Interviewer: What is the target?

Designer: A thioredoxin from Bacteroidota, possibly one domain of the full protein.

Interviewer: We begin with these sequences.

Target: MKKLMILAMMATVSLSACSQTKQDNPETANQTASVANTTVVSENTSKPVEMNTQMFIDNIVDYKNSKEWDYKGDKPAVIDFYATWCGPCKRLSPILEELASEYNGQINFYKIDVDKEQELAAVFGIQSIPMVLLIPKEGKPYVVQGLRPKAELKQAIDSTLIK

Starting binder: MRRRLKRYVEVLESMSPDDLEKRLSFILDFAMAIGPYDRRFIRYIIRVFEEAMKKAGAVGRVRRLFREVLRRARAA

The two are predicted to dock like this:
């Protein structure tokens, strides 16, 4: 039946969404991604965690040493690929914070700044942002491209990550 | 996009042909896993890896890997 259809996907729609002229650049080099203390109540453990390349390798998939997708986590994950200058990404952020709280303990939520993690963006073919990656415990990931209402994201998460 | 690509080529050029094949295999596997991947992206990635392999005289390995991946996908 379904053969390799990648060549049939001619929708180079890739584009456009983030040709922004604005830049809001908070520095995120150090603190938001490193949440560890349980006594601090995990400072926003119910919010998407900023992820750099090494965290991605450690918690998602070691793309440098794997020939194929091989998810390492024991819970489903959601990854938001964004940039600080991206208006739609800023509107998506509070939606994902709500969802991260609602699925706390069931699904790990992360976010990745494509300007800081350019290799990941290249490896995963990020052509427009926001792009949300839905990662089930088993099987292949799913992509949600662009800003979507919370109800649509929740339905996608429920149908792909919660059985 | 052009700028991110140039930086990635520099990383690839520092890698051995064996590591390049492994990385390309992962990228292609991921592209097939997501489904509706742009044919232009696949063609572009192939070109990027061919350029990275050129210095080592290993460009043929990229095309061989891509044919093998395509063959496996058609057999499934």
């Amino acid at each position: 039946m379904k053969k390799l259809m990648i060549l049939a996907m001619m929708a180079t729609v890739s584009l456009s969404a983030c040709s922004q002229t604005k830049q809001d650049n908070p520095e995120t080099a150090n603190q938001t991604a490193s949440v560890a203390n349980t006594t601090v109540v995990s400072e926003n453990t119910s919010k998407p965690v900023e992820m750099n390349t090494q965290m991605f390798i450690d918690n998602i998939v070691d793309y440098k040493n794997s020939k194929e997708w091989d998810y390492k986590g024991d819970k489903p994950a959601v990854i938001d690929f964004y940039a600080t200058w991206c208006g739609p990404c800023k509107r998506l952020s509070p939606i994902l914070e709500e969802l991260a709280s609602e699925y706390n303990g069931q699904i790990n939520f992360y976010k990745i700044d494509v300007d800081k993690e350019q290799e990941l963006a290249a490896v995963f073919g990020i052509q427009s942002i926001p792009m949300v990656l839905l990662i089930p415990k088993e099987g292949k990931p799913y992509v949600v491209q662009g800003l979507r209402p919370k109800a649509e994201l929740k339905q996608a998460i429920d149908s792909t990550l919660i059985k | 996009m052009r700028r991110r690509l140039k930086r990635y080529v520099e990383v690839l050029e520092s890698m051995s042909p064996d590591d390049l094949e492994k990385r390309l295999s992962f990228i292609l596997d991921f592209a097939m896993a997501i489904g509706p991947y742009d044919r232009r992206f696949i063609r572009y990635i192939i070109r990027v890896f061919e350029e990275a392999m050129k210095k080592a005289g290993a460009v043929g390995r990229v095309r061989r890997l891509f044919r093998e991946v395509l063959r496996r996908a058609r057999a499934a």

Where does the binder sit?

Designer: Against the target's helix from Gln118 to Phe124, the loop after it, another loop around Trp69, and the stretch from Lys140 to Val143. Every structure and binding effect here is a computer prediction, not a measurement.

Interviewer: What does Ser25Ala do in the binder's second helix?

Designer: Predicted binding is essentially unchanged. Serine hydrogen-bonds to the backbone of target Lys67. Alanine keeps only the packing against that residue, and the pose shifts, so the bond seems dispensable. The baseline, our best design so far, stays.

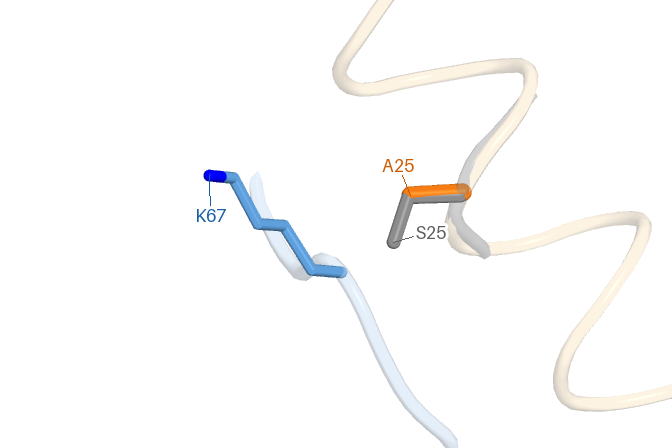
Ser25Ala beside target Lys67, with the old side chain gray, the new one orange and target residues blue. Each close-up shows one of several predicted models, with close polar atoms joined by dashes; the text follows the consensus of the predictions, so the two can differ.

Interviewer: And Phe30Val/Ala73Leu?

Designer: The predicted effect is neutral, so neither is kept. In the second helix, Phe30 touches target Trp69, Phe124, Leu133 and Pro141, whereas valine, in a shifted pose, reaches only Phe124. Position 73, in the fourth helix, makes no lasting contact either way. The contacts don't explain why the loss costs so little.

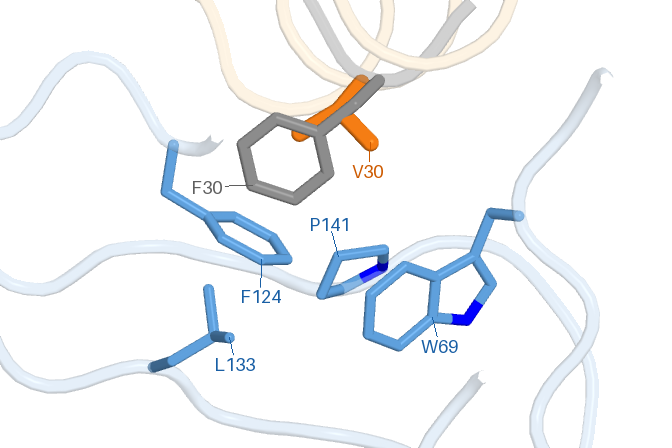
Phe30Val with target Trp69, Phe124, Leu133 and Pro141.

Interviewer: What about Phe26Asp/Ala73Leu?

Designer: Predicted affinity decreases sharply, and no reliable pose emerges. Phe26, in the second helix, normally nestles among target residues including Val61, Tyr63, Trp69, Val123 and Phe124. A charge in that hydrophobic pocket is the likely cause, since Ala73Leu was tolerated in the previous pairing.

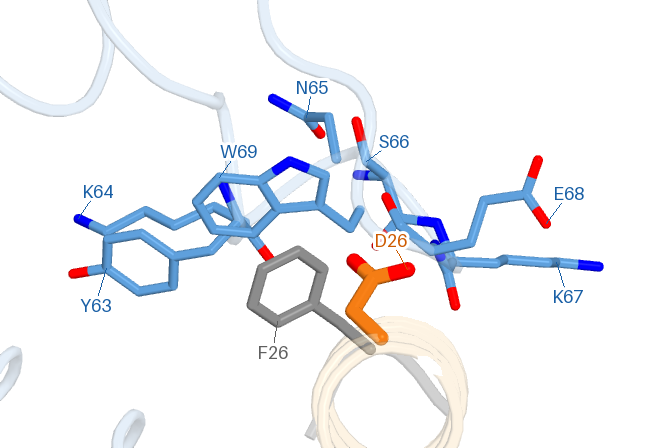
Phe26Asp, laid onto the earlier pose, with target residues Tyr63 through Trp69.

Interviewer: How does Ala33Phe fare?

Designer: It is predicted to boost binding and becomes the baseline. Both residues, late in the second helix, touch target Lys140, but a ring can presumably cover more of lysine's hydrocarbon chain. The pose also shifts: binder Ile34 trades target Val143 for Lys140 and Pro141, and binder Phe30 trades Trp69 and Pro141 for Met131.

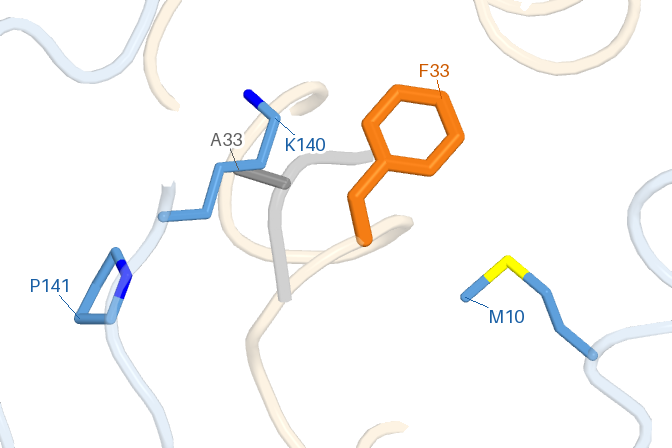
Ala33Phe with target Met10, Lys140 and Pro141.

Interviewer: What happens with Met1Gln/Phe26Ile?

Designer: Predicted binding is weaker, and we keep neither. Isoleucine misses target Val123 and Phe124 and loses the backbone hydrogen bond to Lys67. At the binder's tip, glutamine gives up methionine's contact with target Gln127, and the pose moves. A poorly filled pocket is plausible, but either mutation could contribute.

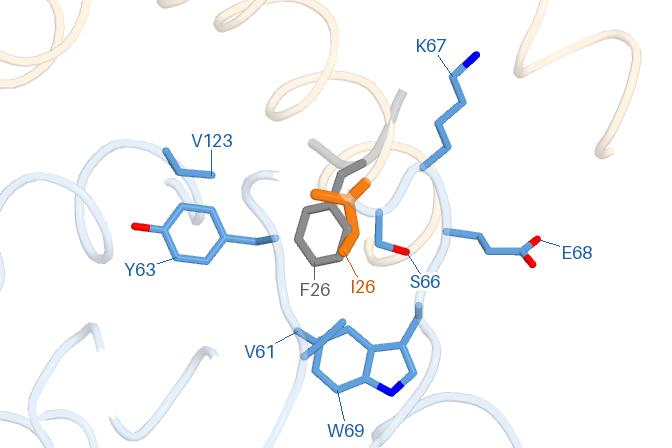
Phe26Ile with target Val61, Tyr63, Ser66 through Trp69, and Val123.

Interviewer: And Tyr8His, in the first helix?

Designer: Predicted affinity increases greatly, giving a new baseline. Tyrosine lies against target Glu119, Ala122 and Val123, while histidine sits against Ala122 and Gly125. The binder repositions, bringing its Val11 onto target Gln118 and Glu119. The smaller polar ring may let this helix settle more comfortably.

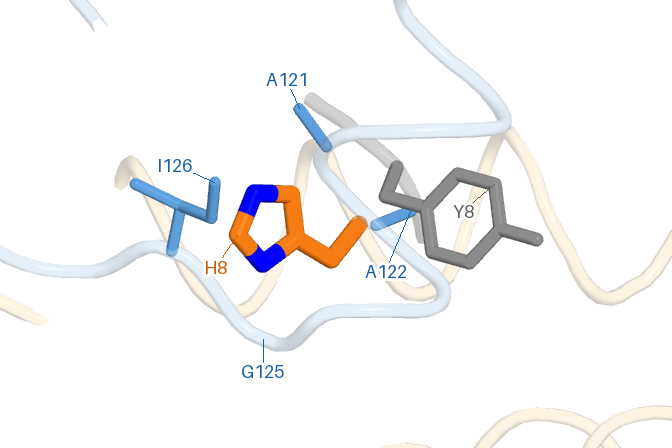
Tyr8His, with the old binder laid onto the new pose, near target Ala121, Ala122, Gly125 and Ile126.

Interviewer: What about Tyr44Phe, in the third helix?

Designer: The predicted effect is negative, so tyrosine stays. Both rings touch target Gly125 and Gln127, though binder His8 exchanges its Gly125 contact for a hydrogen bond to the target's Ile126 backbone. Only a hydroxyl is removed, which suggests a polar group suits this spot.

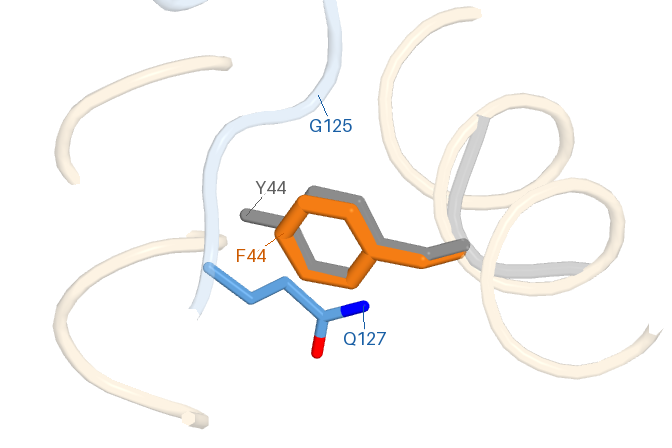
Tyr44Phe, with the old binder laid onto the new pose, beside target Gly125 and Gln127.

Interviewer: What does Gly35Gln do?

Designer: This variant is expected to be a stronger binder, and it takes over as baseline. The glycine, in the loop after the second helix, already forms backbone hydrogen bonds with target Pro141 and Val143. Glutamine preserves them and adds packing against Lys140 and Tyr142, which probably accounts for the gain.

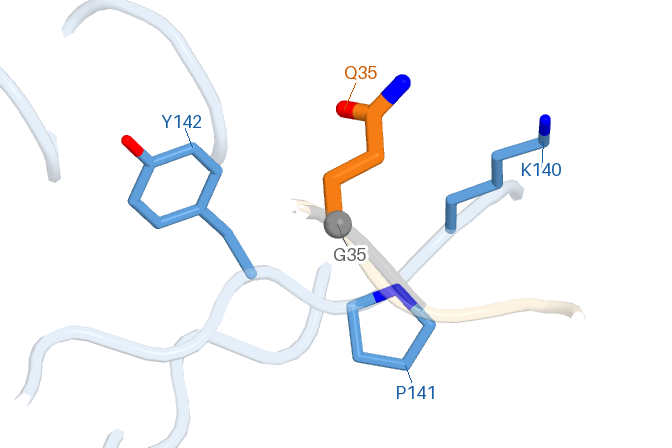
Gly35Gln with target Lys140, Pro141 and Tyr142.

Interviewer: And Leu12Phe, in the first helix?

Designer: Predicted binding is much weaker, and leucine stays. It touches target Ala122, while phenylalanine reaches Val123 too. The added contact doesn't explain the drop, though the ring may crowd the space between the helices.

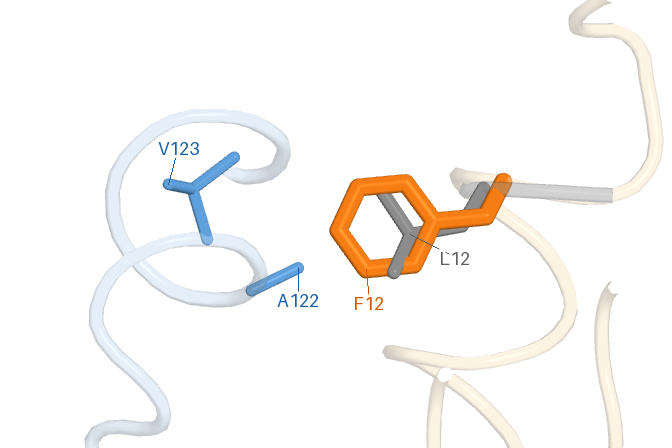
Leu12Phe, with the old binder laid onto the new pose, against target Ala122 and Val123.

Interviewer: How about Ser25Glu/Tyr37Pro?

Designer: Predicted affinity increases, and both join the baseline. Serine by now only grazes target Lys67, whereas glutamate rests against it, with a complementary charge but no modelled salt bridge. Loop position 37 has no persistent contact either way, though proline might stiffen the loop. Binder Asp29 also gains a hydrogen bond to the target's Trp69 backbone. We can't divide the credit between the mutations.

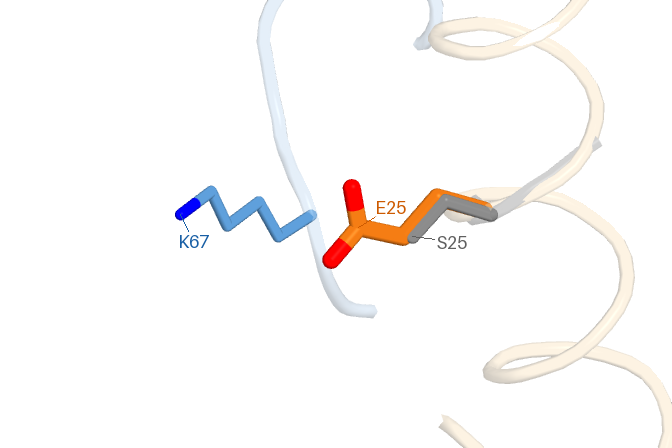
Ser25Glu beside target Lys67.

Interviewer: What about Phe49Ile, in the third helix?

Designer: It is predicted to diminish binding greatly and is dropped. Phenylalanine just brushes target Val123, and isoleucine loses that touch. Since contacts also change at binder His8, Arg23 and Phe26, I suspect the ring supports the binder's own core.

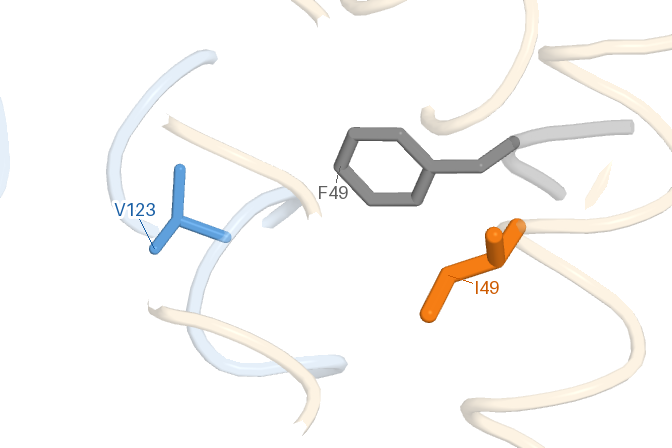
Phe49Ile near target Val123.

Interviewer: And Arg39Phe/Phe41Ala, in the same helix?

Designer: We expect a weaker binder, so the baseline holds. Phe41 covers target Phe124 and Gly125, while alanine merely skims Gln127. Neither residue at 39 steadily contacts the target. Lost hydrophobic cover is a reasonable explanation, but neither mutation appears alone.

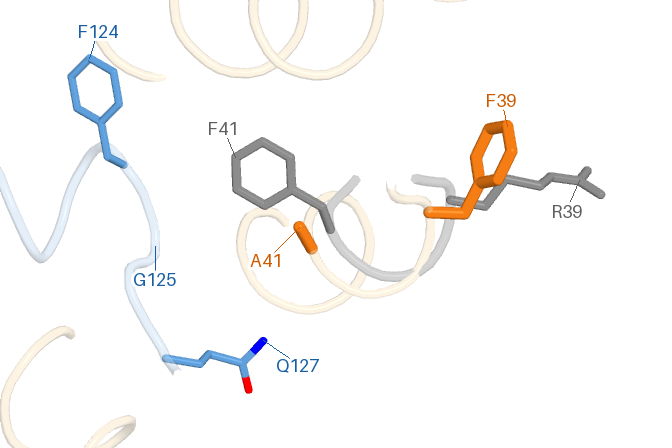
Arg39Phe/Phe41Ala with target Phe124, Gly125 and Gln127.

Interviewer: What does Phe33Leu do?

Designer: Predicted affinity stays about level, and phenylalanine remains. In this baseline the ring touches target Trp69, Gly139, Lys140 and Pro141, and leucine keeps all but Gly139. Hydrophobic bulk seems to matter more than aromaticity here.

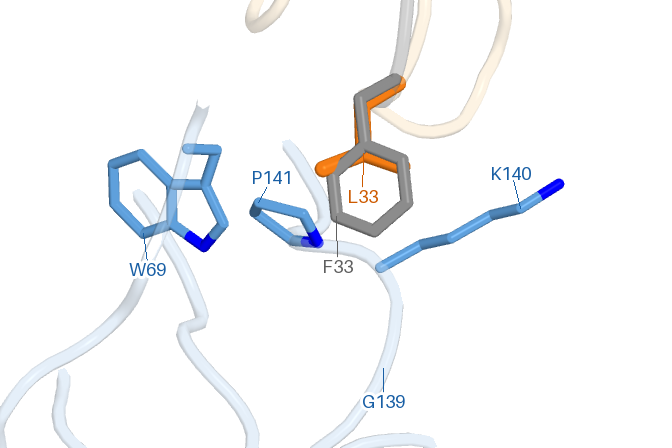
Phe33Leu with target Trp69, Gly139, Lys140 and Pro141.

Interviewer: And Asp29Pro, in the second helix?

Designer: The predicted effect is neutral, and it isn't adopted. Aspartate hydrogen-bonds to the target's Trp69 backbone but lies against the like-charged Glu68. Proline has neither interaction and only grazes target Lys67. Relief from repulsion may offset the lost bond.

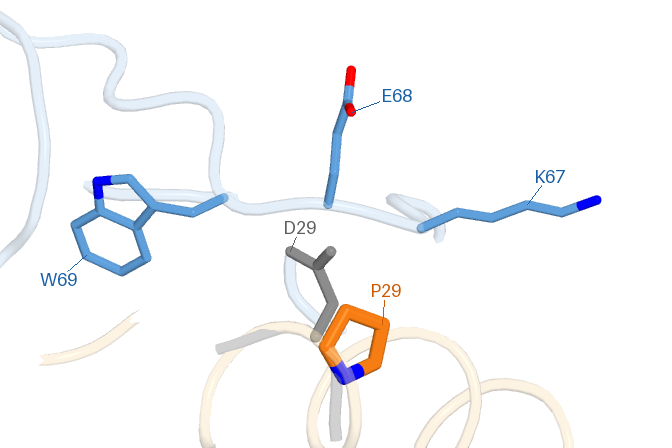
Asp29Pro with target Lys67, Glu68 and Trp69.

Interviewer: How does Arg23Trp fare, in that helix?

Designer: Predicted binding is weaker, so arginine stays. It forms a salt bridge with target Glu119 and touches Tyr63, Lys64 and Val123. Tryptophan still meets Glu119, Lys64 and Val123, but has no charge to pair. The bridge apparently outweighs any repulsion from Lys64.

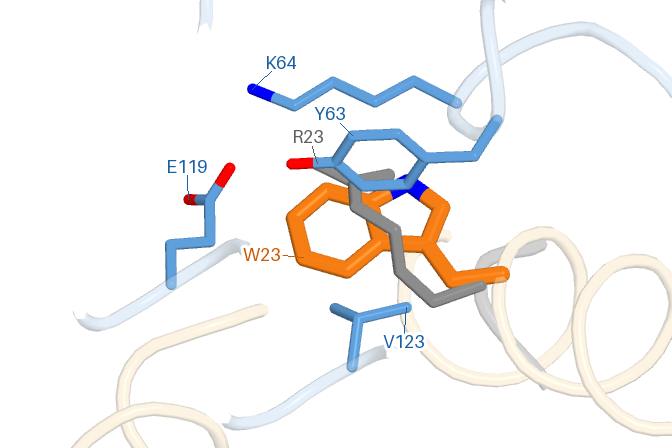
Arg23Trp with target Tyr63, Lys64, Glu119 and Val123.

Interviewer: What about His8Met?

Designer: Predicted affinity decreases steeply, and histidine is retained. Both touch target Ala122, Gly125 and Ile126, so the contacts offer no explanation. With tyrosine also faring poorly, the site may prefer a compact polar ring.

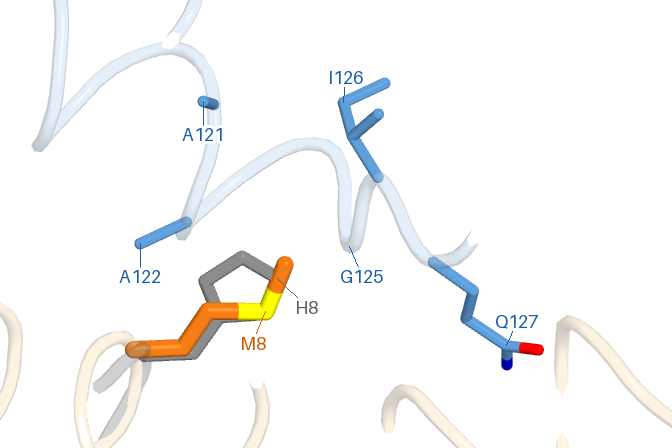
His8Met with target Ala121, Ala122, Gly125, Ile126 and Gln127.

Interviewer: And Tyr44Arg?

Designer: Predicted binding is about the same, leaving the baseline in place. Tyrosine rests on target Gly125 and Gln127, while arginine hydrogen-bonds to Gln127 and the Gly125 backbone. Alongside the phenylalanine result, that suggests polarity counts for more here than a ring.

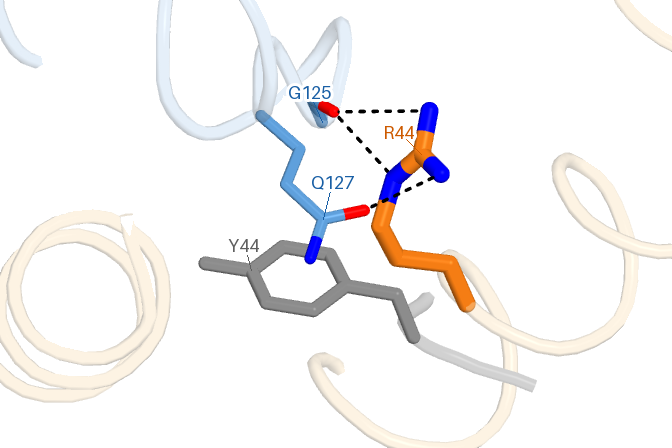
Tyr44Arg with target Gly125 and Gln127.

Interviewer: Which design comes out best overall?

Designer: The one carrying Tyr8His/Ser25Glu/Ala33Phe/Gly35Gln/Tyr37Pro. Its interface is confidently modelled, and predicted binding is far stronger than at the start.

Final binder: MRRRLKRHVEVLESMSPDDLEKRLEFILDFAMFIQPPDRRFIRYIIRVFEEAMKKAGAVGRVRRLFREVLRRARAA

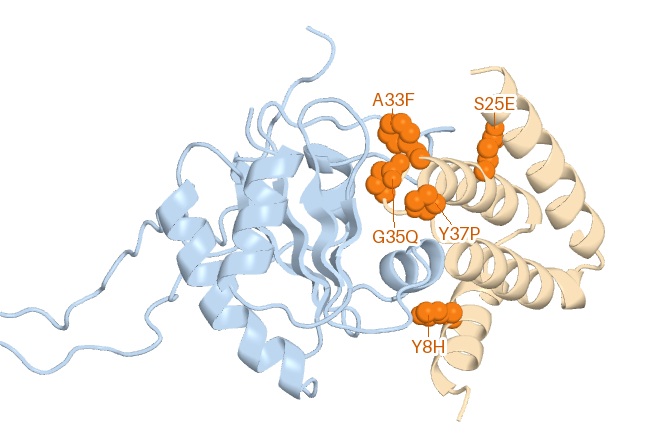
The final complex, with the target pale blue, the binder pale orange and side chains that differ from the start as orange spheres.

Interviewer: So what does this target want from a binder?

Designer: The predictions favor an aromatic at binder position 26, filling the pocket around target Tyr63, Trp69 and Phe124, and a sizeable hydrophobic residue at 33, against target Lys140. Along the target helix and its following loop, they favor histidine at 8, leucine at 12, arginine at 23 to pair with Glu119, and a side chain with a polar group at 44. Glutamine at 35 adds packing to backbone hydrogen bonds with the target.

They also support keeping Phe49 and, less certainly, Phe41, and taking Glu25 with Pro37 as a pair. Binder positions 29 and 30 appear more forgiving. What they disfavor is a charge in the pocket at 26, tyrosine or methionine at 8, phenylalanine at 12 or 44, and giving up the salt bridge at 23.